Designing a minibinder against the septation protein SpoVG

The target is SpoVG from a Spirochaetota bacterium, possibly a single domain of it: MHDIITEVRVFPKENLGKTLGFANITILDKFVVKNLRIVQGDKGIFIGMPSNKRKNGDFIDLFFPITQDARDLITNAILEKYKEISNDPSAVSS

The starting binder has 87 residues: SLAEEKLLEIFRKEQGREPDAMELISEEPDPRDPSNIDAMAEFKFEKDGKTYYYFVNAVFDKNGELVTLFELLYDEDGEVKYARVLN

Structure prediction before any mutation:
């Protein structure tokens, strides 16, 4: 279990794009952050935060870590679950 | 399902077309209110020789009315064209 993150739900995509899937995380069994993106980047897989992006390119994250430790915590929790599901489809967390 | 039909209608309204493919990703009781349905789908379409994906996650109440909506349009390179939360 990663520190404050008490549940991770991963929703993998079926196709072969750079977006591998989506995730929801639960913090302290009390707060859900929905619709994080699991993205295959040039330097490895990264997690996109839920955001508003207007068609003109204006962009803002609705939720984001402000420390490296917090970013790693979110990233590692999601990637562990993603790898678990990718290797064993029956291991989907409810 | 009713959620599937409603998500398809959202796609049609927002993109003005029929999708080339649809994947229902999830349809489960809303953890905030189990009488609501939390539904998640993704649509694929081709436009001007390029592939686009429209991801939508909506919550519907017991009467089928929209409670919340998240939508995300992105392309085959993973570039987000727009993303919105509506409630």
């Amino acid at each position: 279990m990663h520190d404050i993150i008490t549940e991770v739900r991963v929703f993998p995509k079926e196709n072969l794009g750079k977006t591998l899937g989506f995730a929801n995380i639960t913090i302290l069994d009390k707060f859900v952050v929905k619709n994080l993106r699991i993205v295959q980047g040039d330097k490895g897989i990264f997690i996109g935060m839920p955001s508003n992006k207007r068609k003109n390119g204006d962009f803002i994250d609705l939720f984001f870590p402000i420390t490296q430790d917090a970013r790693d915590l979110i990233t590692n929790a999601i990637l562990e679950k993603y790898k678990e599901i990718s290797n064993d489809p029956s291991a989907v967390s409810s | 399902s009713l959620a599937e039909e409603k998500l398809l209608e959202i796609f049609r309204k927002e993109q003005g077309r029929e999708p080339d493919a649809m994947e229902l990703i999830s349809e489960e009781p809303d953890p905030r209110d189990p009488s609501n349905i939390d539904a998640m789908a993704e649509f694929k379409f081709e436009k001007d020789g390029k592939t686009y994906y429209y991801f939508v996650n909506a919550v519907f109440d017991k009467n089928g009315e929209l409670v919340t909506l998240f939508e995300l349009l992105y392309d085959e390179d993973g570039e987000v064209k727009y993303a919105r939360v509506l409630n």

The site is formed by target strands and nearby loops. It is rich in positive side chains, including Arg9, Lys13, Lys34, Arg37 and Lys53, set around the aromatic Phe11 and Phe22 and the polar Asn35. The binder meets it with five strands.

All structures and binding outcomes here are computed predictions, not assay results. Each mutant is made from, and compared with, the best design so far, called the template.

The first mutant carries Glu28→Ser in binder strand 1, where the glutamate forms a salt bridge with target Arg9. In silico, affinity declines relative to the template. No reliable bound arrangement emerges, plausibly because a short, neutral serine cannot replace the charge pairing.

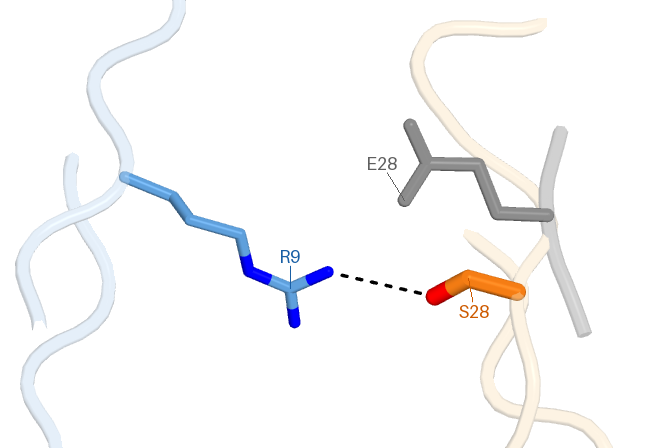
Glu28→Ser near target Arg9, with the old side chain gray, the new one orange and target residues blue. Each close-up shows one of several predicted models, with close polar atoms joined by dashes; the text follows the consensus of the predictions, so the two can differ.

Phe55→Tyr adds a hydroxyl to a ring in binder strand 3 that rests on target Phe22. With it in place, the target is predicted to be engaged better, and this mutant becomes the template. The tyrosine keeps Phe22 and both packs against and hydrogen-bonds to target Asn35, which binder Asn57 now also packs against. The gain probably comes from adding a polar contact while preserving the aromatic one.

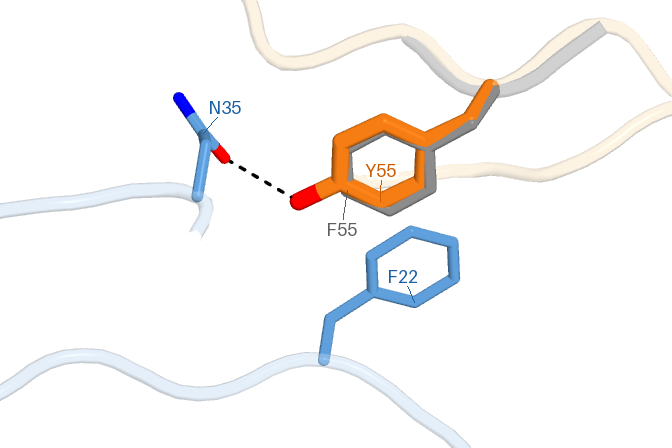
Phe55→Tyr with target Phe22 and Asn35.

Tyr74→Lys replaces a ring in binder strand 4 that lies against target Thr19 and Phe22. The change is a large predicted loss for binding. The binder's placement becomes uncertain; lysine presumably gives up the ring's packing while bringing positive charge to a positive surface.

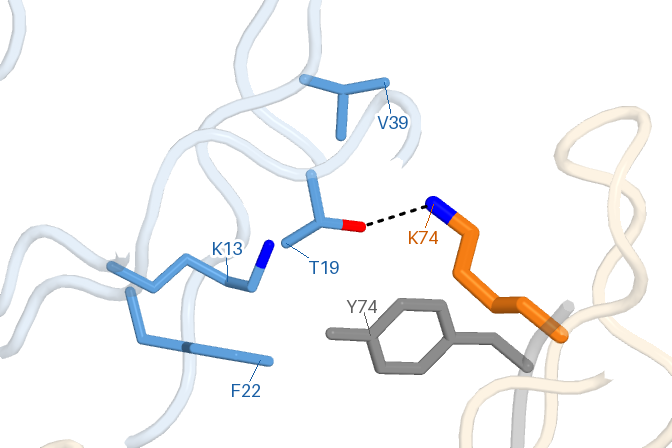
Tyr74→Lys with target Lys13, Thr19, Phe22 and Val39.

On the same binder strand, Leu72→Lys alters a side chain that leans on target Arg37. In the modelled complex, this change sharply reduces affinity. No dependable pose is found. Leucine can lie along arginine's hydrocarbon stem, whereas lysine is likely repelled by its charged tip.

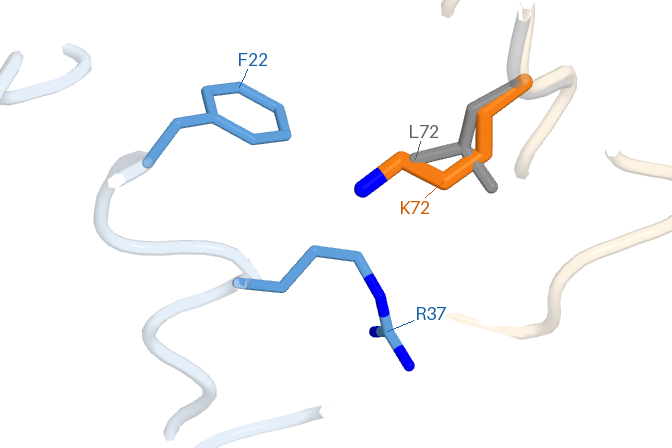
Leu72→Lys laid onto the template's pose, with target Phe22 and Arg37.

Asn57→Ile changes a residue in binder strand 3 that hydrogen-bonds to target Lys34 and Asn35 and packs against the latter. By prediction, it leaves the binder holding the target much less tightly. The complex cannot be modelled with confidence. Isoleucine's side chain makes no hydrogen bonds, which suggests that this spot needs polarity.

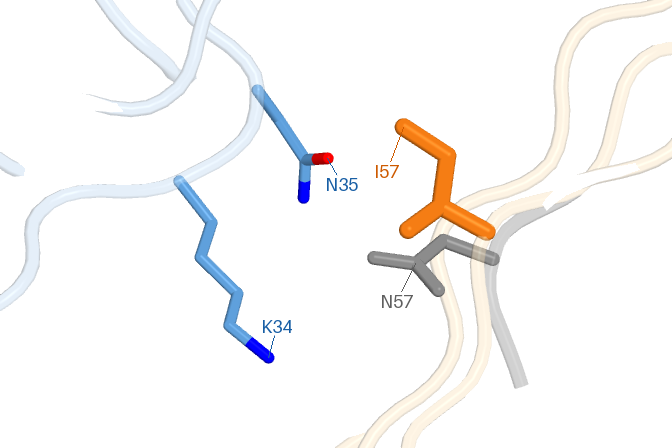
Asn57→Ile with target Lys34 and Asn35.

Asp38→Arg sits in binder strand 2, where the aspartate makes a salt bridge with target Lys34. Computed affinity falls far below the template's. The mutant has no trustworthy pose, and the likely cause is an attraction turned into a repulsion.

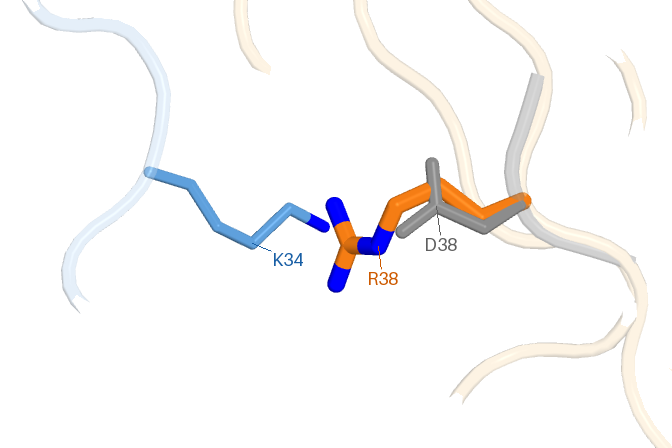
Asp38→Arg laid onto the template's pose, with target Lys34.

Phe70→Leu, in binder strand 4, exchanges a ring that packs against target Asn35. With leucine in place, the target is predicted to be engaged less well. Leucine still reaches Asn35, but may cover its flat amide less effectively than a ring does.

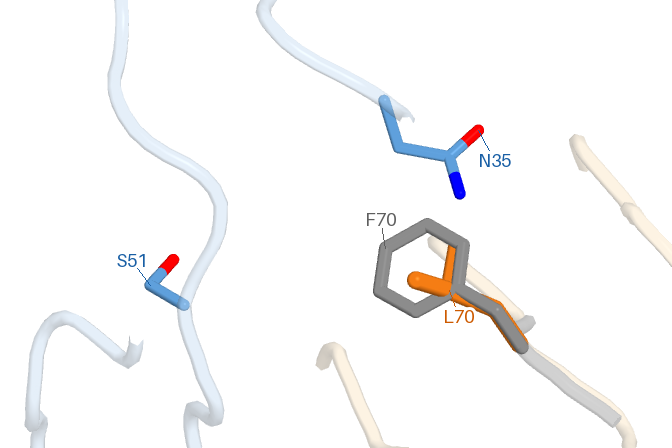
Phe70→Leu with target Asn35 and Ser51.

Gly78→Leu adds a side chain to a binder loop position that only grazes target Lys18, Thr19 and Arg37. This is a predicted loss for binding. Yet leucine packs against target Lys18 and Val39, and binder Glu23 and Tyr53 gain contact with target Leu16. The extra contacts do not explain the result; perhaps fitting so much bulk strains the loop.

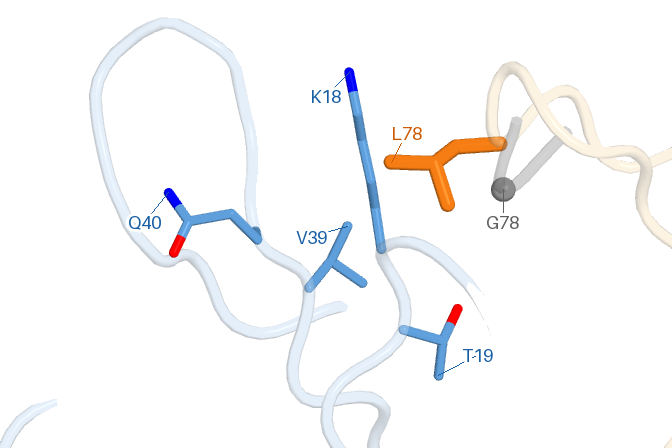
Gly78→Leu with target Lys18, Thr19, Val39 and Gln40.

Glu28→Arg returns to the binder glutamate paired with target Arg9. In the model, it is a strongly affinity-reducing change, and the binder again cannot be placed reliably. Serine and arginine both remove the salt bridge, but arginine also sets like charges together, which may explain the heavier penalty.

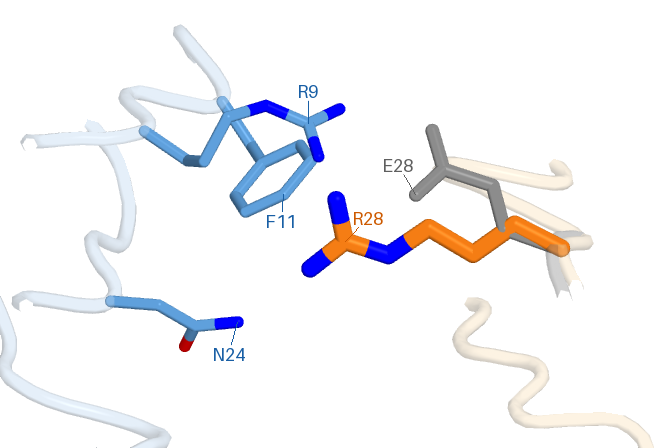
Glu28→Arg laid onto the template's pose, with target Arg9, Phe11 and Asn24.

Val85→Ala shortens a residue in binder strand 5 whose backbone hydrogen-bonds to target Asn52. The binder is expected to hold the target more tightly, and the change joins Tyr55 in the template. Alanine keeps the same backbone bond and adds nothing, so the contacts leave this gain unexplained.

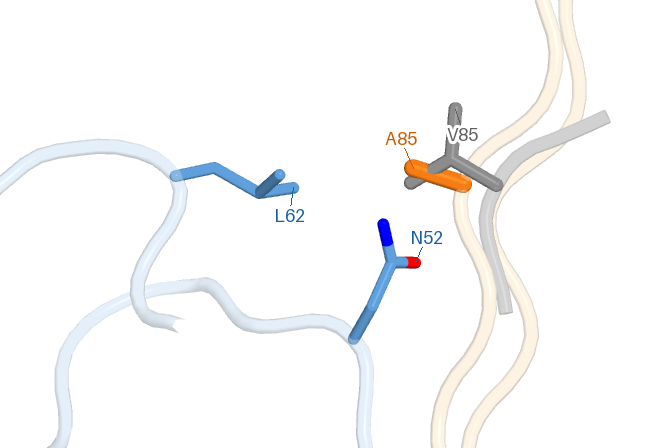
Val85→Ala with target Asn52 and Leu62.

Tyr53→His swaps a ring in binder strand 3 that just brushes target Lys13 and Asn15. In silico, affinity drops below the template's. Histidine makes the same faint contacts, while binder Tyr74 loses its packing on target Phe22, so the cost may be indirect.

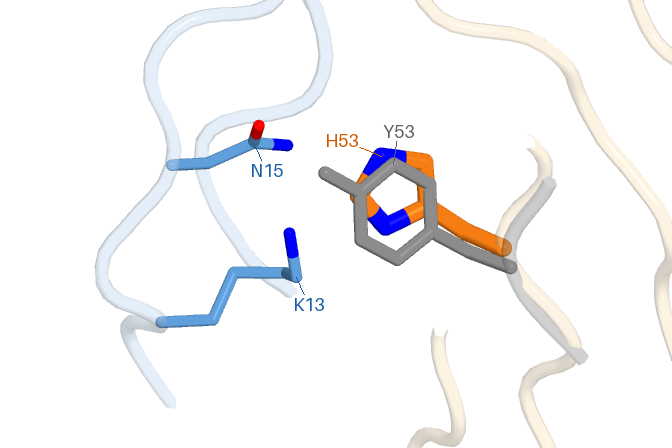
Tyr53→His with target Lys13 and Asn15.

Ile25→Val trims a side chain in binder strand 1 that rests on target Phe11. With valine there, modelled engagement is worse than the template's. The contact persists, but with one carbon fewer, valine probably fits the ring less snugly.

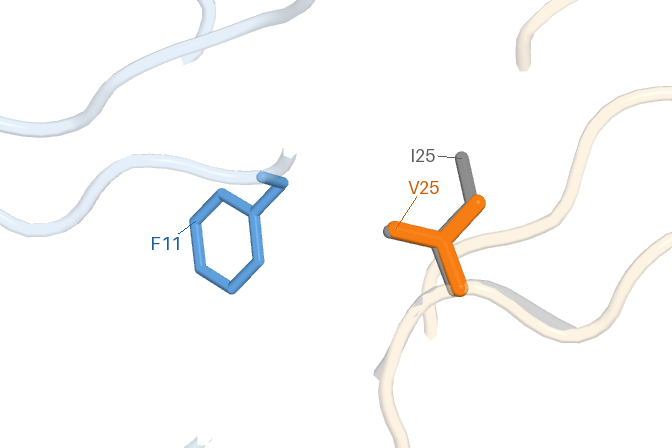
Ile25→Val with target Phe11.

Ala83→Gln lengthens a residue in binder strand 5 that shares a backbone-to-backbone hydrogen bond with target Lys53. The change is a large computed loss for binding. Glutamine keeps that bond, packs against target Ser51 and hydrogen-bonds to its side chain and backbone. Elsewhere, however, binder Leu72, Tyr74 and Tyr82 lose their packing on target Arg37, Phe22 and Lys55, respectively. The long side chain seems to gain local bonds by shifting the wider interface.

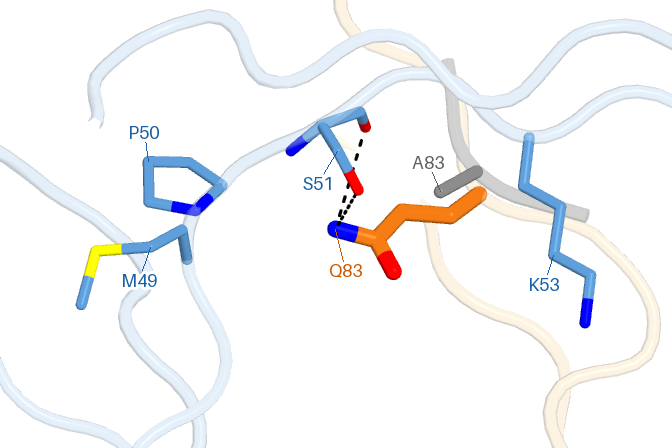
Ala83→Gln with target Met49, Pro50, Ser51 and Lys53.

Tyr53→Trp enlarges the binder ring that lightly touches target Lys13 and Asn15. In the modelled complex, the change is roughly affinity-neutral, and the template stays. Tryptophan skims those residues and target Leu16, while binder Leu72 loses its packing on target Phe22. The larger ring apparently finds little to grip.

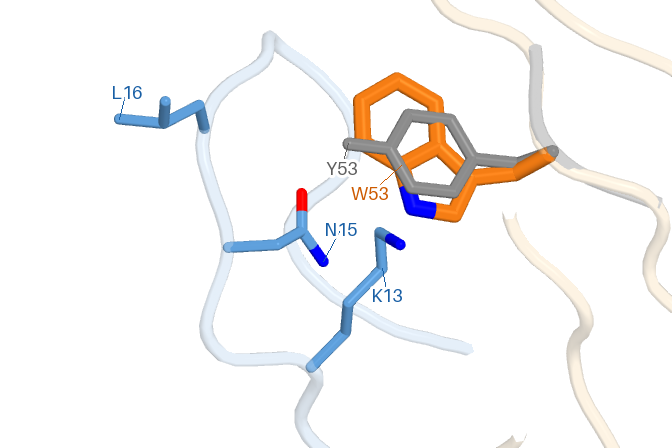
Tyr53→Trp with target Lys13, Asn15 and Leu16.

Asp77→Trp alters a binder loop residue that hardly reaches target Lys18. The binder is predicted to hold on about as tightly as before, so aspartate remains. Tryptophan's contact is equally marginal, suggesting that this side chain lies mostly outside the interface.

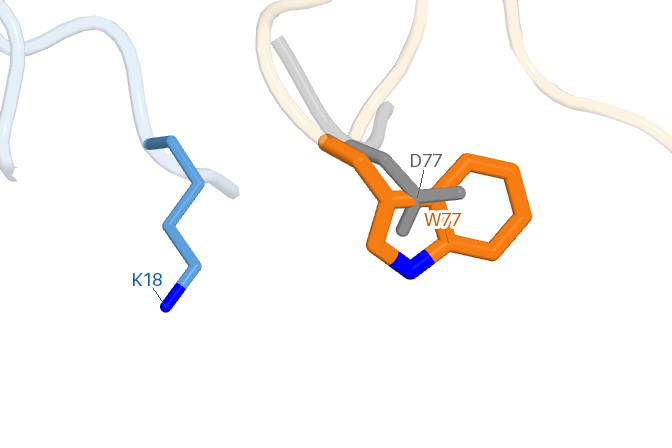
Asp77→Trp with target Lys18.

Gly78→Ala adds a methyl group where the binder loop skirts target Lys18, Thr19 and Arg37. Computed affinity improves over the template's, and the change is carried forward. Alanine packs against Lys18, although binder Leu72 loses its packing on target Phe22 in this model. Set beside the leucine mutant, this suggests room for a small side chain only.

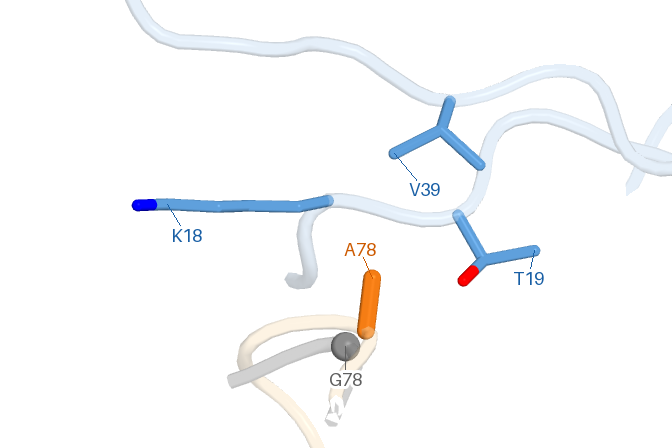
Gly78→Ala with target Lys18, Thr19 and Val39.

Ala83→Ser puts a hydroxyl on the binder residue whose backbone pairs with target Lys53. With serine in place, the target is predicted to be engaged better, and this becomes the template. Serine retains the pairing and adds hydrogen bonds to the target's Ser51 side chain and the backbones of Ser51 and Lys53. Unlike glutamine, it costs no packing elsewhere, probably because it fits the existing space.

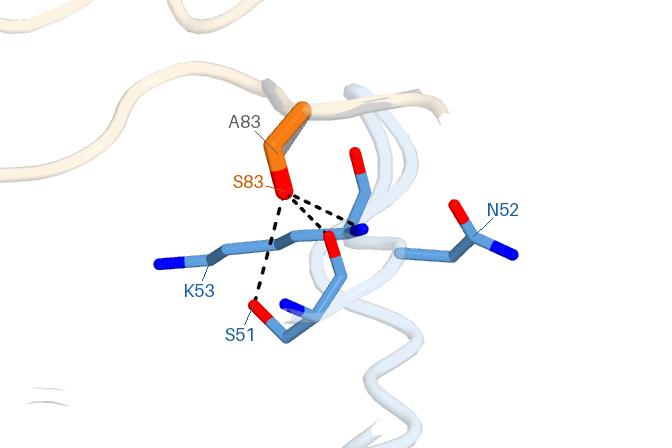
Ala83→Ser with target Ser51, Asn52 and Lys53.

Tyr82→Trp replaces a ring in binder strand 5 that lies against target Lys55. The change is about neutral for predicted binding and is not kept. Tryptophan packs against the same lysine, so either ring appears to offer enough surface.

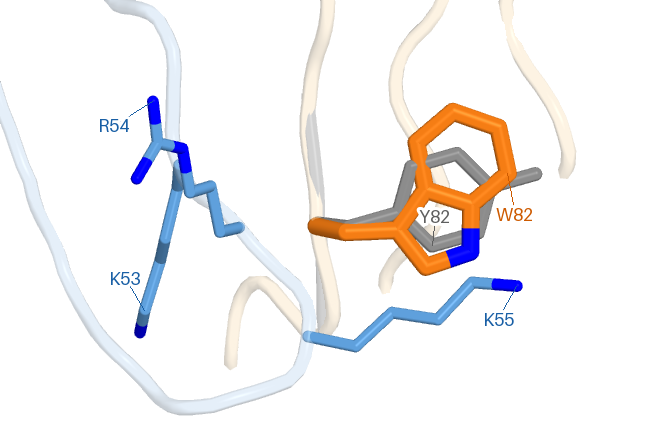
Tyr82→Trp with target Lys53, Arg54 and Lys55.

The best design carries Phe55→Tyr + Gly78→Ala + Ala83→Ser + Val85→Ala. It is predicted to bind far better than the starting design, and its interface is modelled with confidence.

Its sequence is: SLAEEKLLEIFRKEQGREPDAMELISEEPDPRDPSNIDAMAEFKFEKDGKTYYYYVNAVFDKNGELVTLFELLYDEDAEVKYSRALN

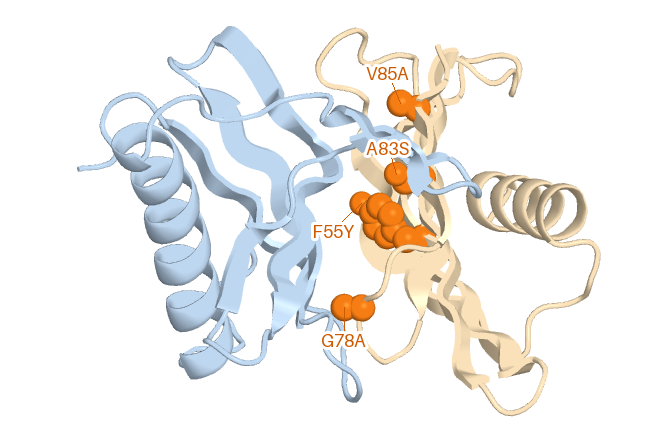
The whole final complex, with the target pale blue, the binder pale orange and side chains that differ from the start as orange spheres.

The predictions favor a binder that answers this target's positive charges with acids, Glu28 facing target Arg9 and Asp38 facing target Lys34. They favor well-fitted hydrophobic packing too: binder Ile25 on target Phe11, Leu72 on target Arg37, and Tyr74 on target Thr19 and Phe22. Around target Asn35, they prefer a mix of rings and hydrogen bonding, supplied by binder Tyr55, Phe70 and Asn57.

Where the binder's loop and fifth strand approach the target, small side chains do best in the models: alanine at 78 against target Lys18, serine at 83 bonding to target Ser51 and Lys53, and alanine at 85, whose backbone bonds to target Asn52. Binder positions 53, 77 and 82 accept tryptophan with no predicted benefit.

The predictions argue against positive charge at binder positions 28, 38, 72 and 74, a hydrophobic replacement for Asn57, smaller side chains at 25, 53 and 70, and bulky ones at 78 and 83, even when that bulk brings new contacts.